Reshaping a nanobody against a DUF4440 protein

The target is a DUF4440 domain-containing protein from Trichoplax, possibly a single domain of it: MASGSESDIGDKISKASKKFHDTLNSNNLDEIKSMYTSDATLMPHGYESVIGNEAITEFYRSLKREGATHGKVSMVEWGAIGHDLLFERGTFTVYTKEGVPIDVGKYVTIWKEIDQELKAYIDIANSNSRNSSN

The starting nanobody, numbered sequentially along its chain, is: QVQLVESGGGLVQPGGSLRLSCVDSRSIYSYIRFNWYRQAPGKERELVAALIFHRYTKYADSVKGRFTISRDNAKNTVYLQMRDLKPEDTAVYYCNLRDVLTGEDTPWGQGTQVTVSS

This is the structural model for those sequences.
Amino acid sequence: MASGSESDIGDKISKASKKFHDTLNSNNLDEIKSMYTSDATLMPHGYESVIGNEAITEFYRSLKREGATHGKVSMVEWGAIGHDLLFERGTFTVYTKEGVPIDVGKYVTIWKEIDQELKAYIDIANSNSRNSSN
Amino acid sequence: QVQLVESGGGLVQPGGSLRLSCVDSRSIYSYIRFNWYRQAPGKERELVAALIFHRYTKYADSVKGRFTISRDNAKNTVYLQMRDLKPEDTAVYYCNLRDVLTGEDTPWGQGTQVTVSS
């Protein structure tokens, strides 16, 4: 795990987060699989938990198919939890291809260091909006 | 063996209201998109309303402002509230739901007949 200064931990997380979100915003979603651990859990607002990096990749593919084409994040806080675990939290906005914002919320990502690379291990998103209901 | 079941159709006068229901055995949190379609005699099935990402709605121009798609999470039910019904709304109405992980739509059910007599 990062053993240097607080800025070294932040740089590691920022690099991983940027690569992940650039990949999500691209047409190359097959790479998302390698950015999650094989046993990762995604907890998206309004859906059942999505277990495993293959299923998580399909979840993002479905979001894009339905019009959630890209997102923007702002990291707010980060830190070390343990030897190989880091966290980040921040805010997000999701857009259609026309640039219309369709979701605004906040997230926490737990990163796990594997073979000197950070992979997302637990990832939760919580929309600021309520889901449609009666 | 178990299919989506649409219900709530019937015969109404112009200007009347109906609420259609669609029930599924799986949790609605398994679906990314909820659709209502209709098919009038001699016409192709057309999308009437969609609820996407559990919060974003789309409507056909012919029904906008008169129809509302919604859901009841506790009952695993999707609704189509139809108001100010017109003879051109006469059709069999179908729902289907799109699985968030597979991208597959549920098979078509029997539908529910809506008849607006002029």

Every structure and binding effect described here is computed rather than measured.

We begin with Ser27Ala/Val100Thr, which is predicted to weaken binding greatly. In the starting binder, Ser27 in CDR1 hydrogen-bonds to the target's Glu48, while Val100 in CDR3 rests against the target's Tyr47 and Phe59, its backbone bonding to Ser62. The variant cannot be placed reliably on the target. Alanine removes a hydroxyl and threonine brings one into an aromatic patch, so either could be responsible. The starting design remains the incumbent, our best so far.

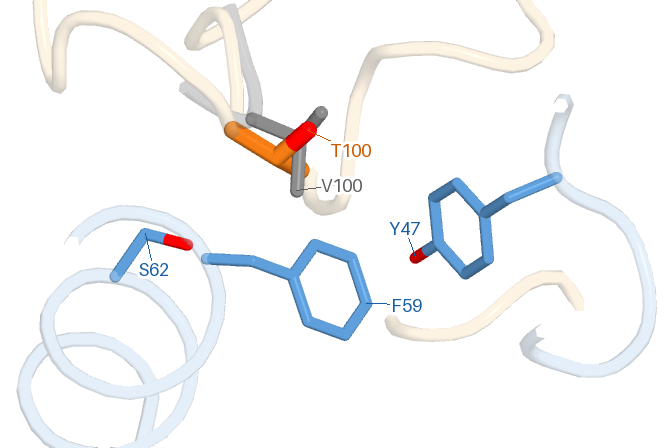
Val100Thr is shown with the old side chain in gray, the new one in orange, and target residues Tyr47, Phe59 and Ser62 in blue. Dashes in these pictures mark polar contacts in a single prediction; a bond that most other predictions lack is treated as absent in the text.

Next comes Phe53Met, in CDR2, and the calculation favors it. The phenylalanine lay against the target's Leu63, Glu66, Gly67, Ala68 and Ile102. Methionine keeps Leu63, Glu66 and Ala68, and the binder's Leu101 now reaches the target's Ala55. Notice that position 53 touches less, yet the design improves. Perhaps a flexible hydrophobic chain fits here more easily than a rigid ring. Met53 joins the incumbent.

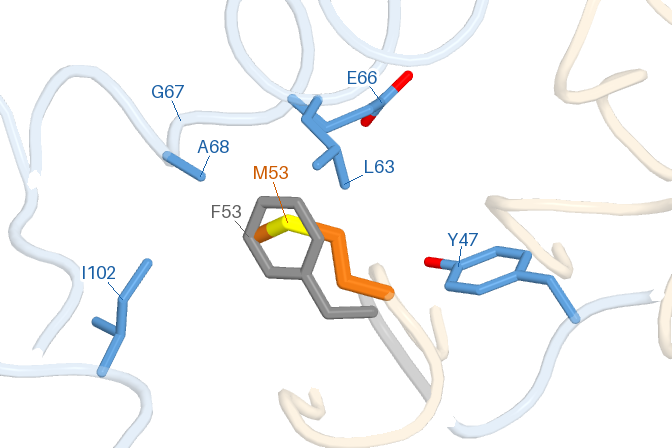
Phe53Met is shown with target residues Tyr47, Leu63, Glu66, Gly67, Ala68 and Ile102.

Round three, Arg55Ser, ranks lower. This CDR2 arginine formed a salt bridge with the target's Asp103 and a hydrogen bond to Ser127, whereas serine only grazes Ile102 and Ser129. Nearby binder residues rearrange, with His54 trading the target's Tyr47 for His45, and Leu101 loses its new contact. Serine is probably too short to engage the aspartate, and we keep Arg55.

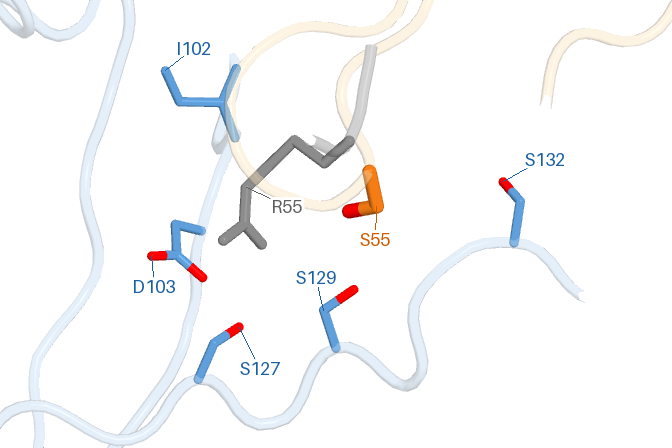
Arg55Ser is shown with target residues Ile102, Asp103, Ser127, Ser129 and Ser132.

Back in CDR1, Tyr29Glu gives a predicted loss. The tyrosine lay along the target's Gly46, Tyr47 and Glu48, with a hydrogen bond joining its backbone to that of Glu48. Glutamate still touches Gly46 and Tyr47 but lets go of Glu48, as does the binder's Ser27. The likely trouble is a negative charge beside an already acidic residue. Tyr29 stays.

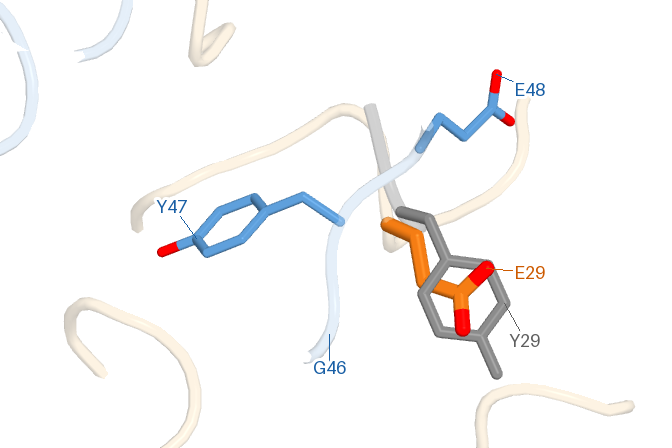
Tyr29Glu is shown with target residues Gly46, Tyr47 and Glu48.

Round five brings Tyr56Phe/Gly103Tyr, which is predicted to strengthen binding. In CDR2, the binder's Tyr56 had no consistent partner, and phenylalanine now leans on the target's Ile102. In CDR3, Gly103 only brushed the target's Arg65. Tyrosine there lies across the helical residues Ser62, Arg65 and Glu66 and hydrogen-bonds to Glu66, although the binder's Arg55 loses its bond to Ser127. This round alone cannot divide the credit, and both mutations enter the incumbent.

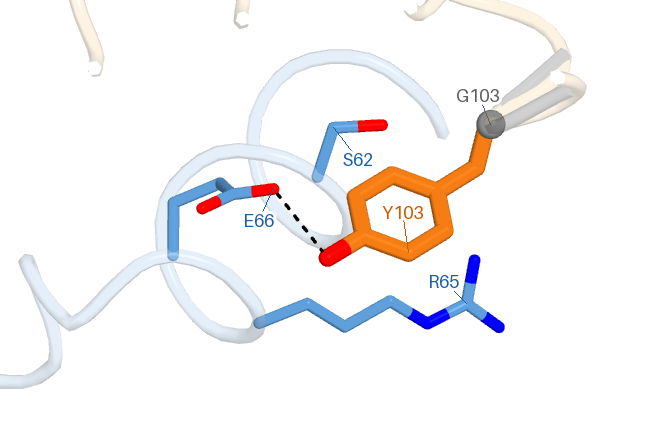
Gly103Tyr is shown with target residues Ser62, Arg65 and Glu66.

With Tyr31Asn/Tyr103Arg, the design ranks far lower. The binder's position 31, in CDR1, hardly meets the target's Tyr47 with either side chain. Arginine at 103 gives up the tyrosine's contacts and finds a salt bridge with the target's Glu58, but that puts it near the positive Arg61 and Arg65. The binder's Met53 also slips off Leu63. Repulsion may outweigh the new bridge, though asparagine could contribute to the loss. We keep neither mutation.

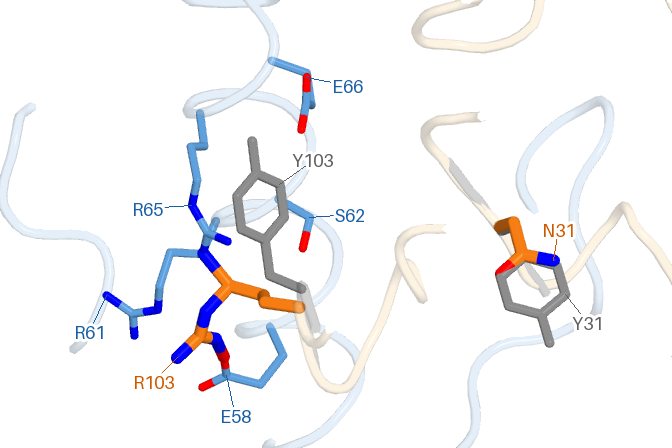
Tyr103Arg and Tyr31Asn are shown with target residues Glu58, Arg61, Ser62, Arg65 and Glu66.

The seventh round is Arg33Tyr/Arg98Ser, and it is strongly disfavored by the calculation. These binder arginines, in CDR1 and CDR3 respectively, both formed salt bridges with the target's Glu66. Without them, no trustworthy binding arrangement emerges. That suggests the glutamate needs positive partners, although we cannot say whether one would suffice. Both arginines stay.

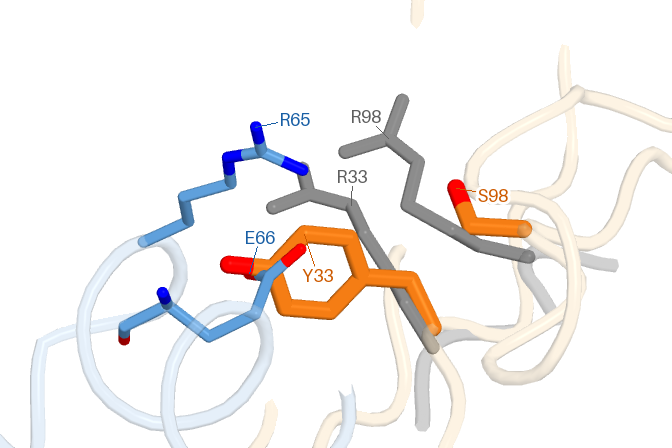
Arg33Tyr and Arg98Ser are shown with target residues Arg65 and Glu66, with the variant overlaid on the earlier design's pose.

Now take Tyr103Gly, which is predicted to weaken binding. Restoring the binder's original glycine removes the ring from the target's Ser62, Arg65 and Glu66, along with the hydrogen bond, and leaves only a faint touch on Arg65. Because nothing else is mutated, we can say that Tyr103 itself helps, presumably by covering the helix while offering a polar tip. The incumbent retains it.

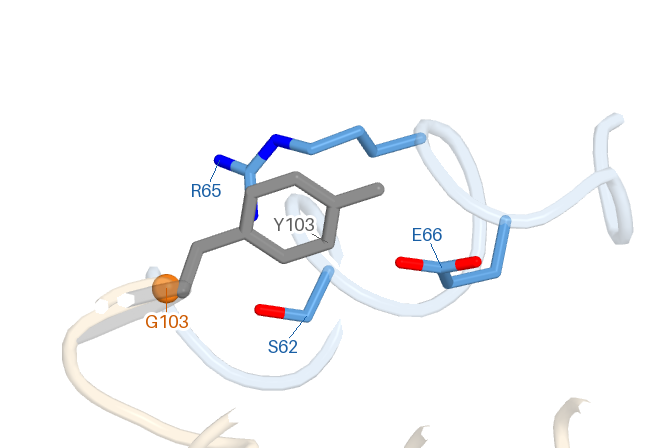
Tyr103Gly is shown with target residues Ser62, Arg65 and Glu66.

Phe56Tyr reverses the other half of round five, and the ranking is essentially unchanged. Either ring rests on the target's Ile102, and with tyrosine the binder's Arg55 recovers its hydrogen bond to Ser127. The hydroxyl seems to matter little, so the predicted gain in round five appears to belong to Tyr103. We continue with Phe56.

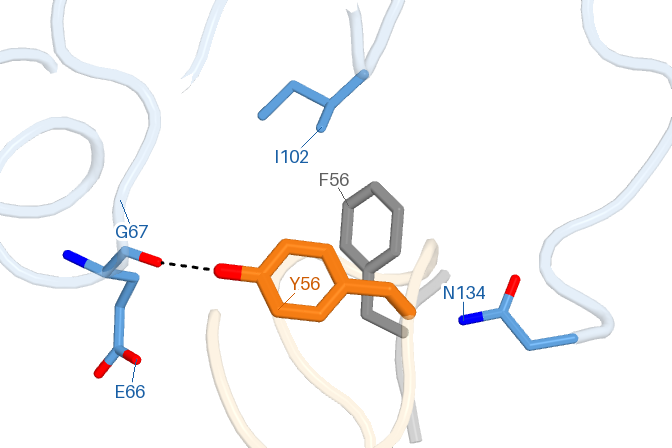
Phe56Tyr is shown with target residues Glu66, Gly67, Ile102 and Asn134.

For Tyr29Ser/Met53Leu, the calculation sees no real difference. Serine at the binder's position 29 preserves the backbone bond to the target's Glu48, still touches Tyr47 and Glu48, and hydrogen-bonds to the backbone of Gly46. Leucine covers the target's Leu63 and Glu66, as methionine does in the incumbent, and adds Ala68. Unless the two effects cancel, position 29 can do without a ring and position 53 accepts another medium-sized hydrophobic chain. The incumbent stands.

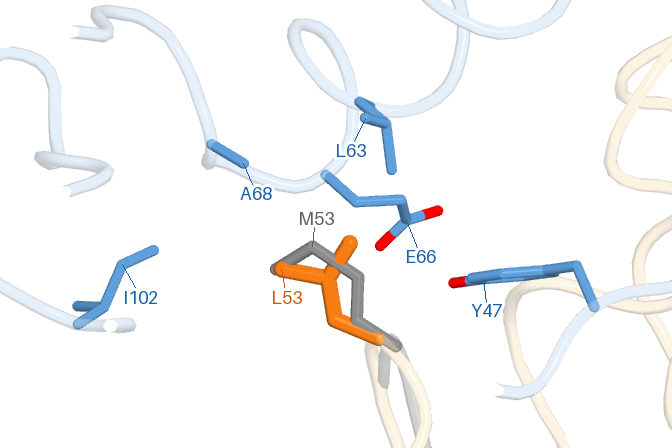
Met53Leu is shown with target residues Tyr47, Leu63, Glu66, Ala68 and Ile102.

Round eleven, Tyr29Glu/His54Gly, comes out as a predicted loss. This time the binder's Glu29 holds the backbone bond to the target's Glu48, but the two negative side chains sit close together. In CDR2, glycine gives up the histidine's contact with the target's Tyr47 and merely skims Ser132. Since Tyr29Glu was already disfavored alone, we cannot tell how much His54 is worth. Neither mutation is kept.

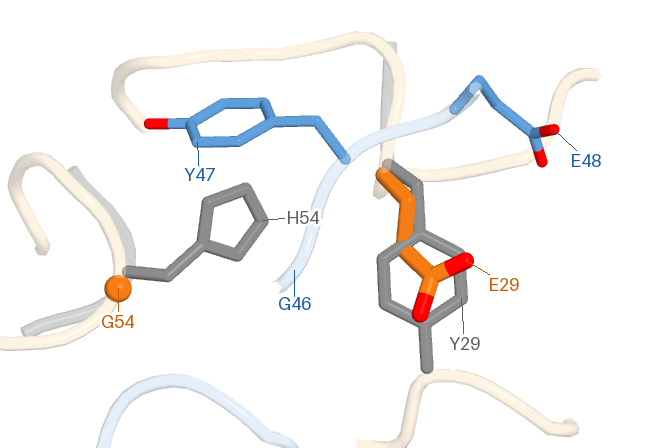
Tyr29Glu and His54Gly are shown with target residues Gly46, Tyr47 and Glu48.

Then we have Arg55Tyr, which ranks about level with the incumbent. There, the binder's arginine makes a salt bridge with the target's Asp103 and hydrogen-bonds to Ser129 and the backbone of Ile102. Tyrosine instead lies against Asp103 and hydrogen-bonds to it, while the binder's His54 gains a bond to the backbone of Gly46. Set beside the serine result, this suggests that reaching the aspartate with a hydrogen-bond donor matters more than carrying a charge. Arg55 remains.

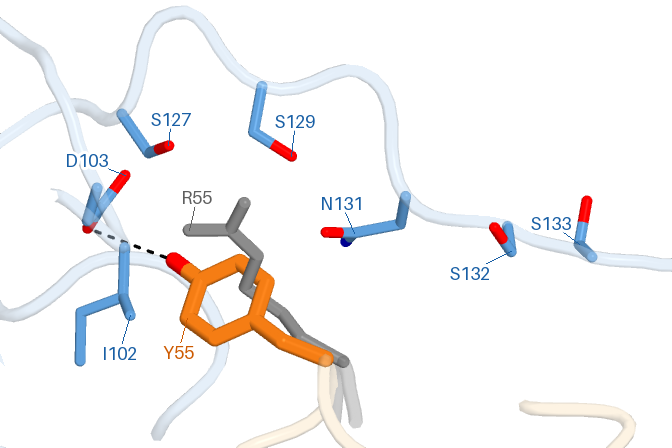
Arg55Tyr is shown with target residues Ile102, Asp103, Ser127, Ser129, Asn131, Ser132 and Ser133.

The pair Tyr31Phe/Phe56Tyr leaves predicted binding much as it was. The binder's residue 31 stays at the fringe of the target's Tyr47, with or without its hydroxyl. Tyr56 now hydrogen-bonds to the backbone of the target's Glu66 in place of resting on Ile102. So this tyrosine has been modelled in different arrangements with no clear advantage in either, and the incumbent carries on.

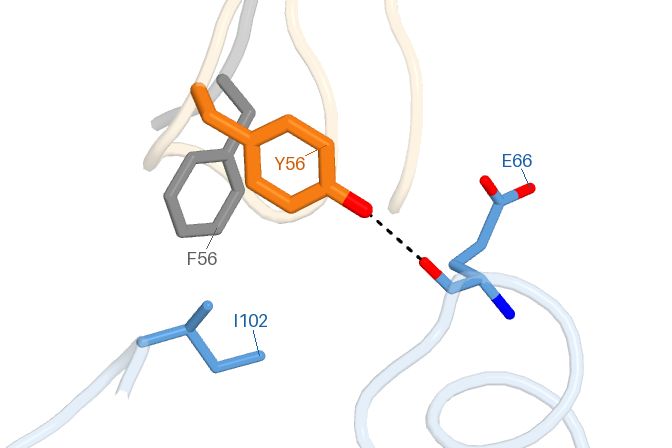
Phe56Tyr is shown with target residues Glu66 and Ile102.

At the same position, Phe56Asp produces a large predicted loss. The binder's ring had been lying on the target's Ile102, and with aspartate the complex has no dependable predicted arrangement. A short, charged side chain is a poor partner for isoleucine, and the target's neighboring Asp103 might repel it. This may reflect the cost of the charge more than the value of the ring, since the original Tyr56 made no lasting contact. We retain Phe56.

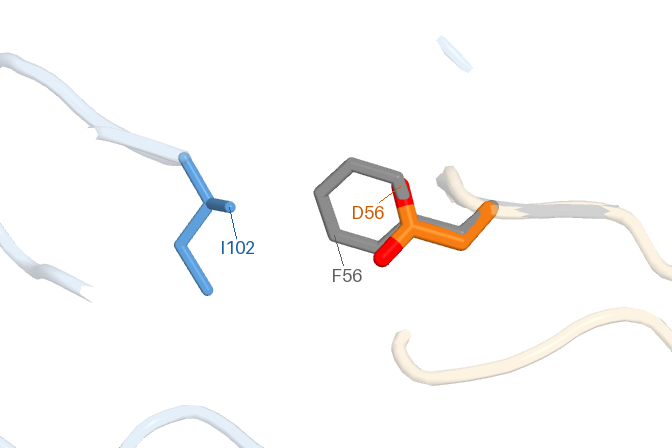
Phe56Asp is shown with target residue Ile102, with the variant overlaid on the earlier design's pose.

Round fifteen combines Arg33Pro/Tyr103Arg and ranks far below the incumbent. Both original binder residues engaged the target's Glu66, one through a salt bridge and the other through a hydrogen bond, and the variant finds no convincing placement. Proline removes a charge and constrains the backbone, while arginine at 103 may again face repulsion from the target's Arg65. We cannot separate these effects, and both mutations are dropped.

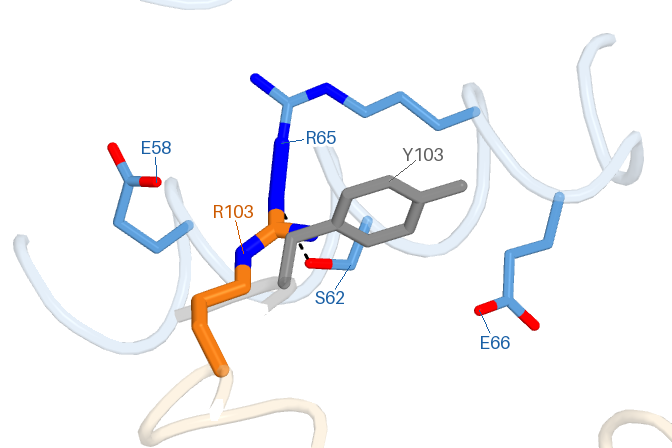
Tyr103Arg is shown with target residues Glu58, Ser62, Arg65 and Glu66.

Within CDR2, Leu51Met/Met53Val is disfavored by the calculation. The binder's Leu51 only just reached the target's Ser133, and methionine there has no regular partner. Valine at 53 keeps Glu66 but loses Leu63, a target residue that phenylalanine, methionine and leucine can all reach. Its shorter, branched chain is a plausible cause, though an effect from position 51 is not excluded. The incumbent is unchanged.

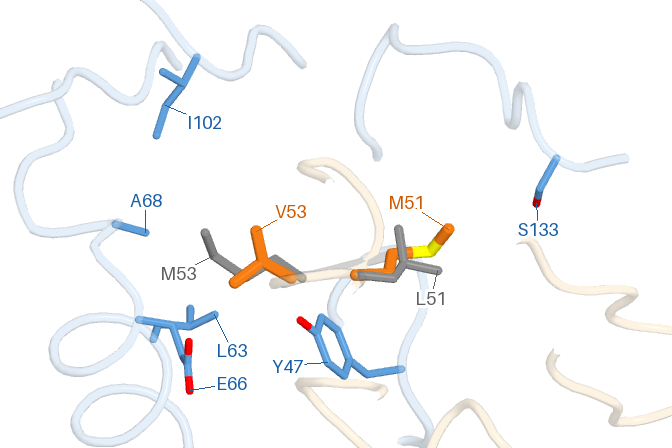
Met53Val and Leu51Met are shown with target residues Tyr47, Leu63, Glu66, Ala68, Ile102 and Ser133.

Met53Gly/Val100Pro is predicted to weaken binding severely. Glycine strips away the binder side chain that met the target's Leu63 and Glu66. Proline replaces the valine that sat against Tyr47 and Phe59, and it could distort the backbone that bonded to Ser62. No credible pose is found, and either mutation might explain that. Neither is adopted.

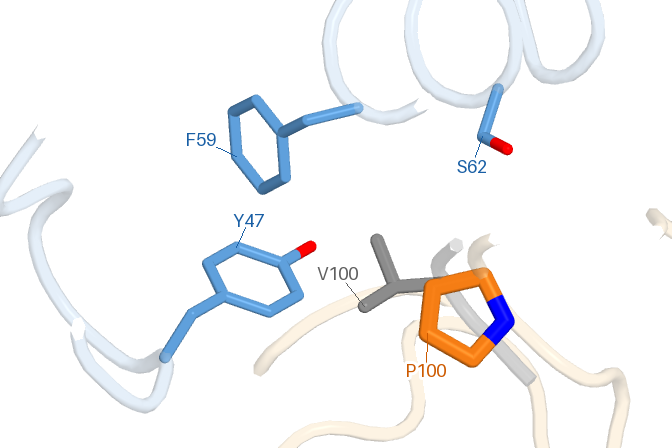
Val100Pro is shown with target residues Tyr47, Phe59 and Ser62, with the variant overlaid on the earlier design's pose.

The best design overall is therefore the incumbent from round five, carrying Phe53Met/Tyr56Phe/Gly103Tyr. It ranks far higher than the start, and its interface is predicted with confidence. Its sequence is: QVQLVESGGGLVQPGGSLRLSCVDSRSIYSYIRFNWYRQAPGKERELVAALIMHRFTKYADSVKGRFTISRDNAKNTVYLQMRDLKPEDTAVYYCNLRDVLTYEDTPWGQGTQVTVSS

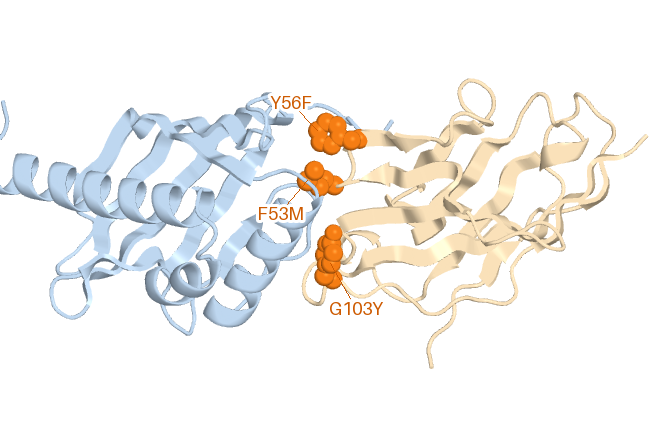
The final complex is shown with the target in pale blue, the binder in pale orange, and side chains that differ from the start as orange spheres.

So what does this target want? Around its helical Glu66, the predictions favor positive partners, supplied by the binder's Arg33 and Arg98, and a tyrosine at 103 that covers the helix and adds a hydrogen bond. Against the target's Leu63, they favor a flexible hydrophobic chain at binder position 53, with methionine preferred to phenylalanine and leucine apparently acceptable. The binder's Ile32, Val100 and Leu101 cover the hydrophobic surface around the target's Tyr47, Phe59 and Leu63, though none was varied alone.

Along the target's Ile102 and Asp103, the calculation favors an aromatic ring at binder position 56 and a long hydrogen-bond donor, arginine or tyrosine, at 55. At the target's Glu48 loop, it favors a neutral residue at binder position 29 that preserves the backbone pairing.

The predictions argue against acids at binder positions 29 and 56, serine at 55 and glycine at 103. More tentatively, since these came only in paired mutations, they discourage arginine at 103, a short side chain at 53, threonine or proline at 100, and removing the arginines that meet the target's Glu66.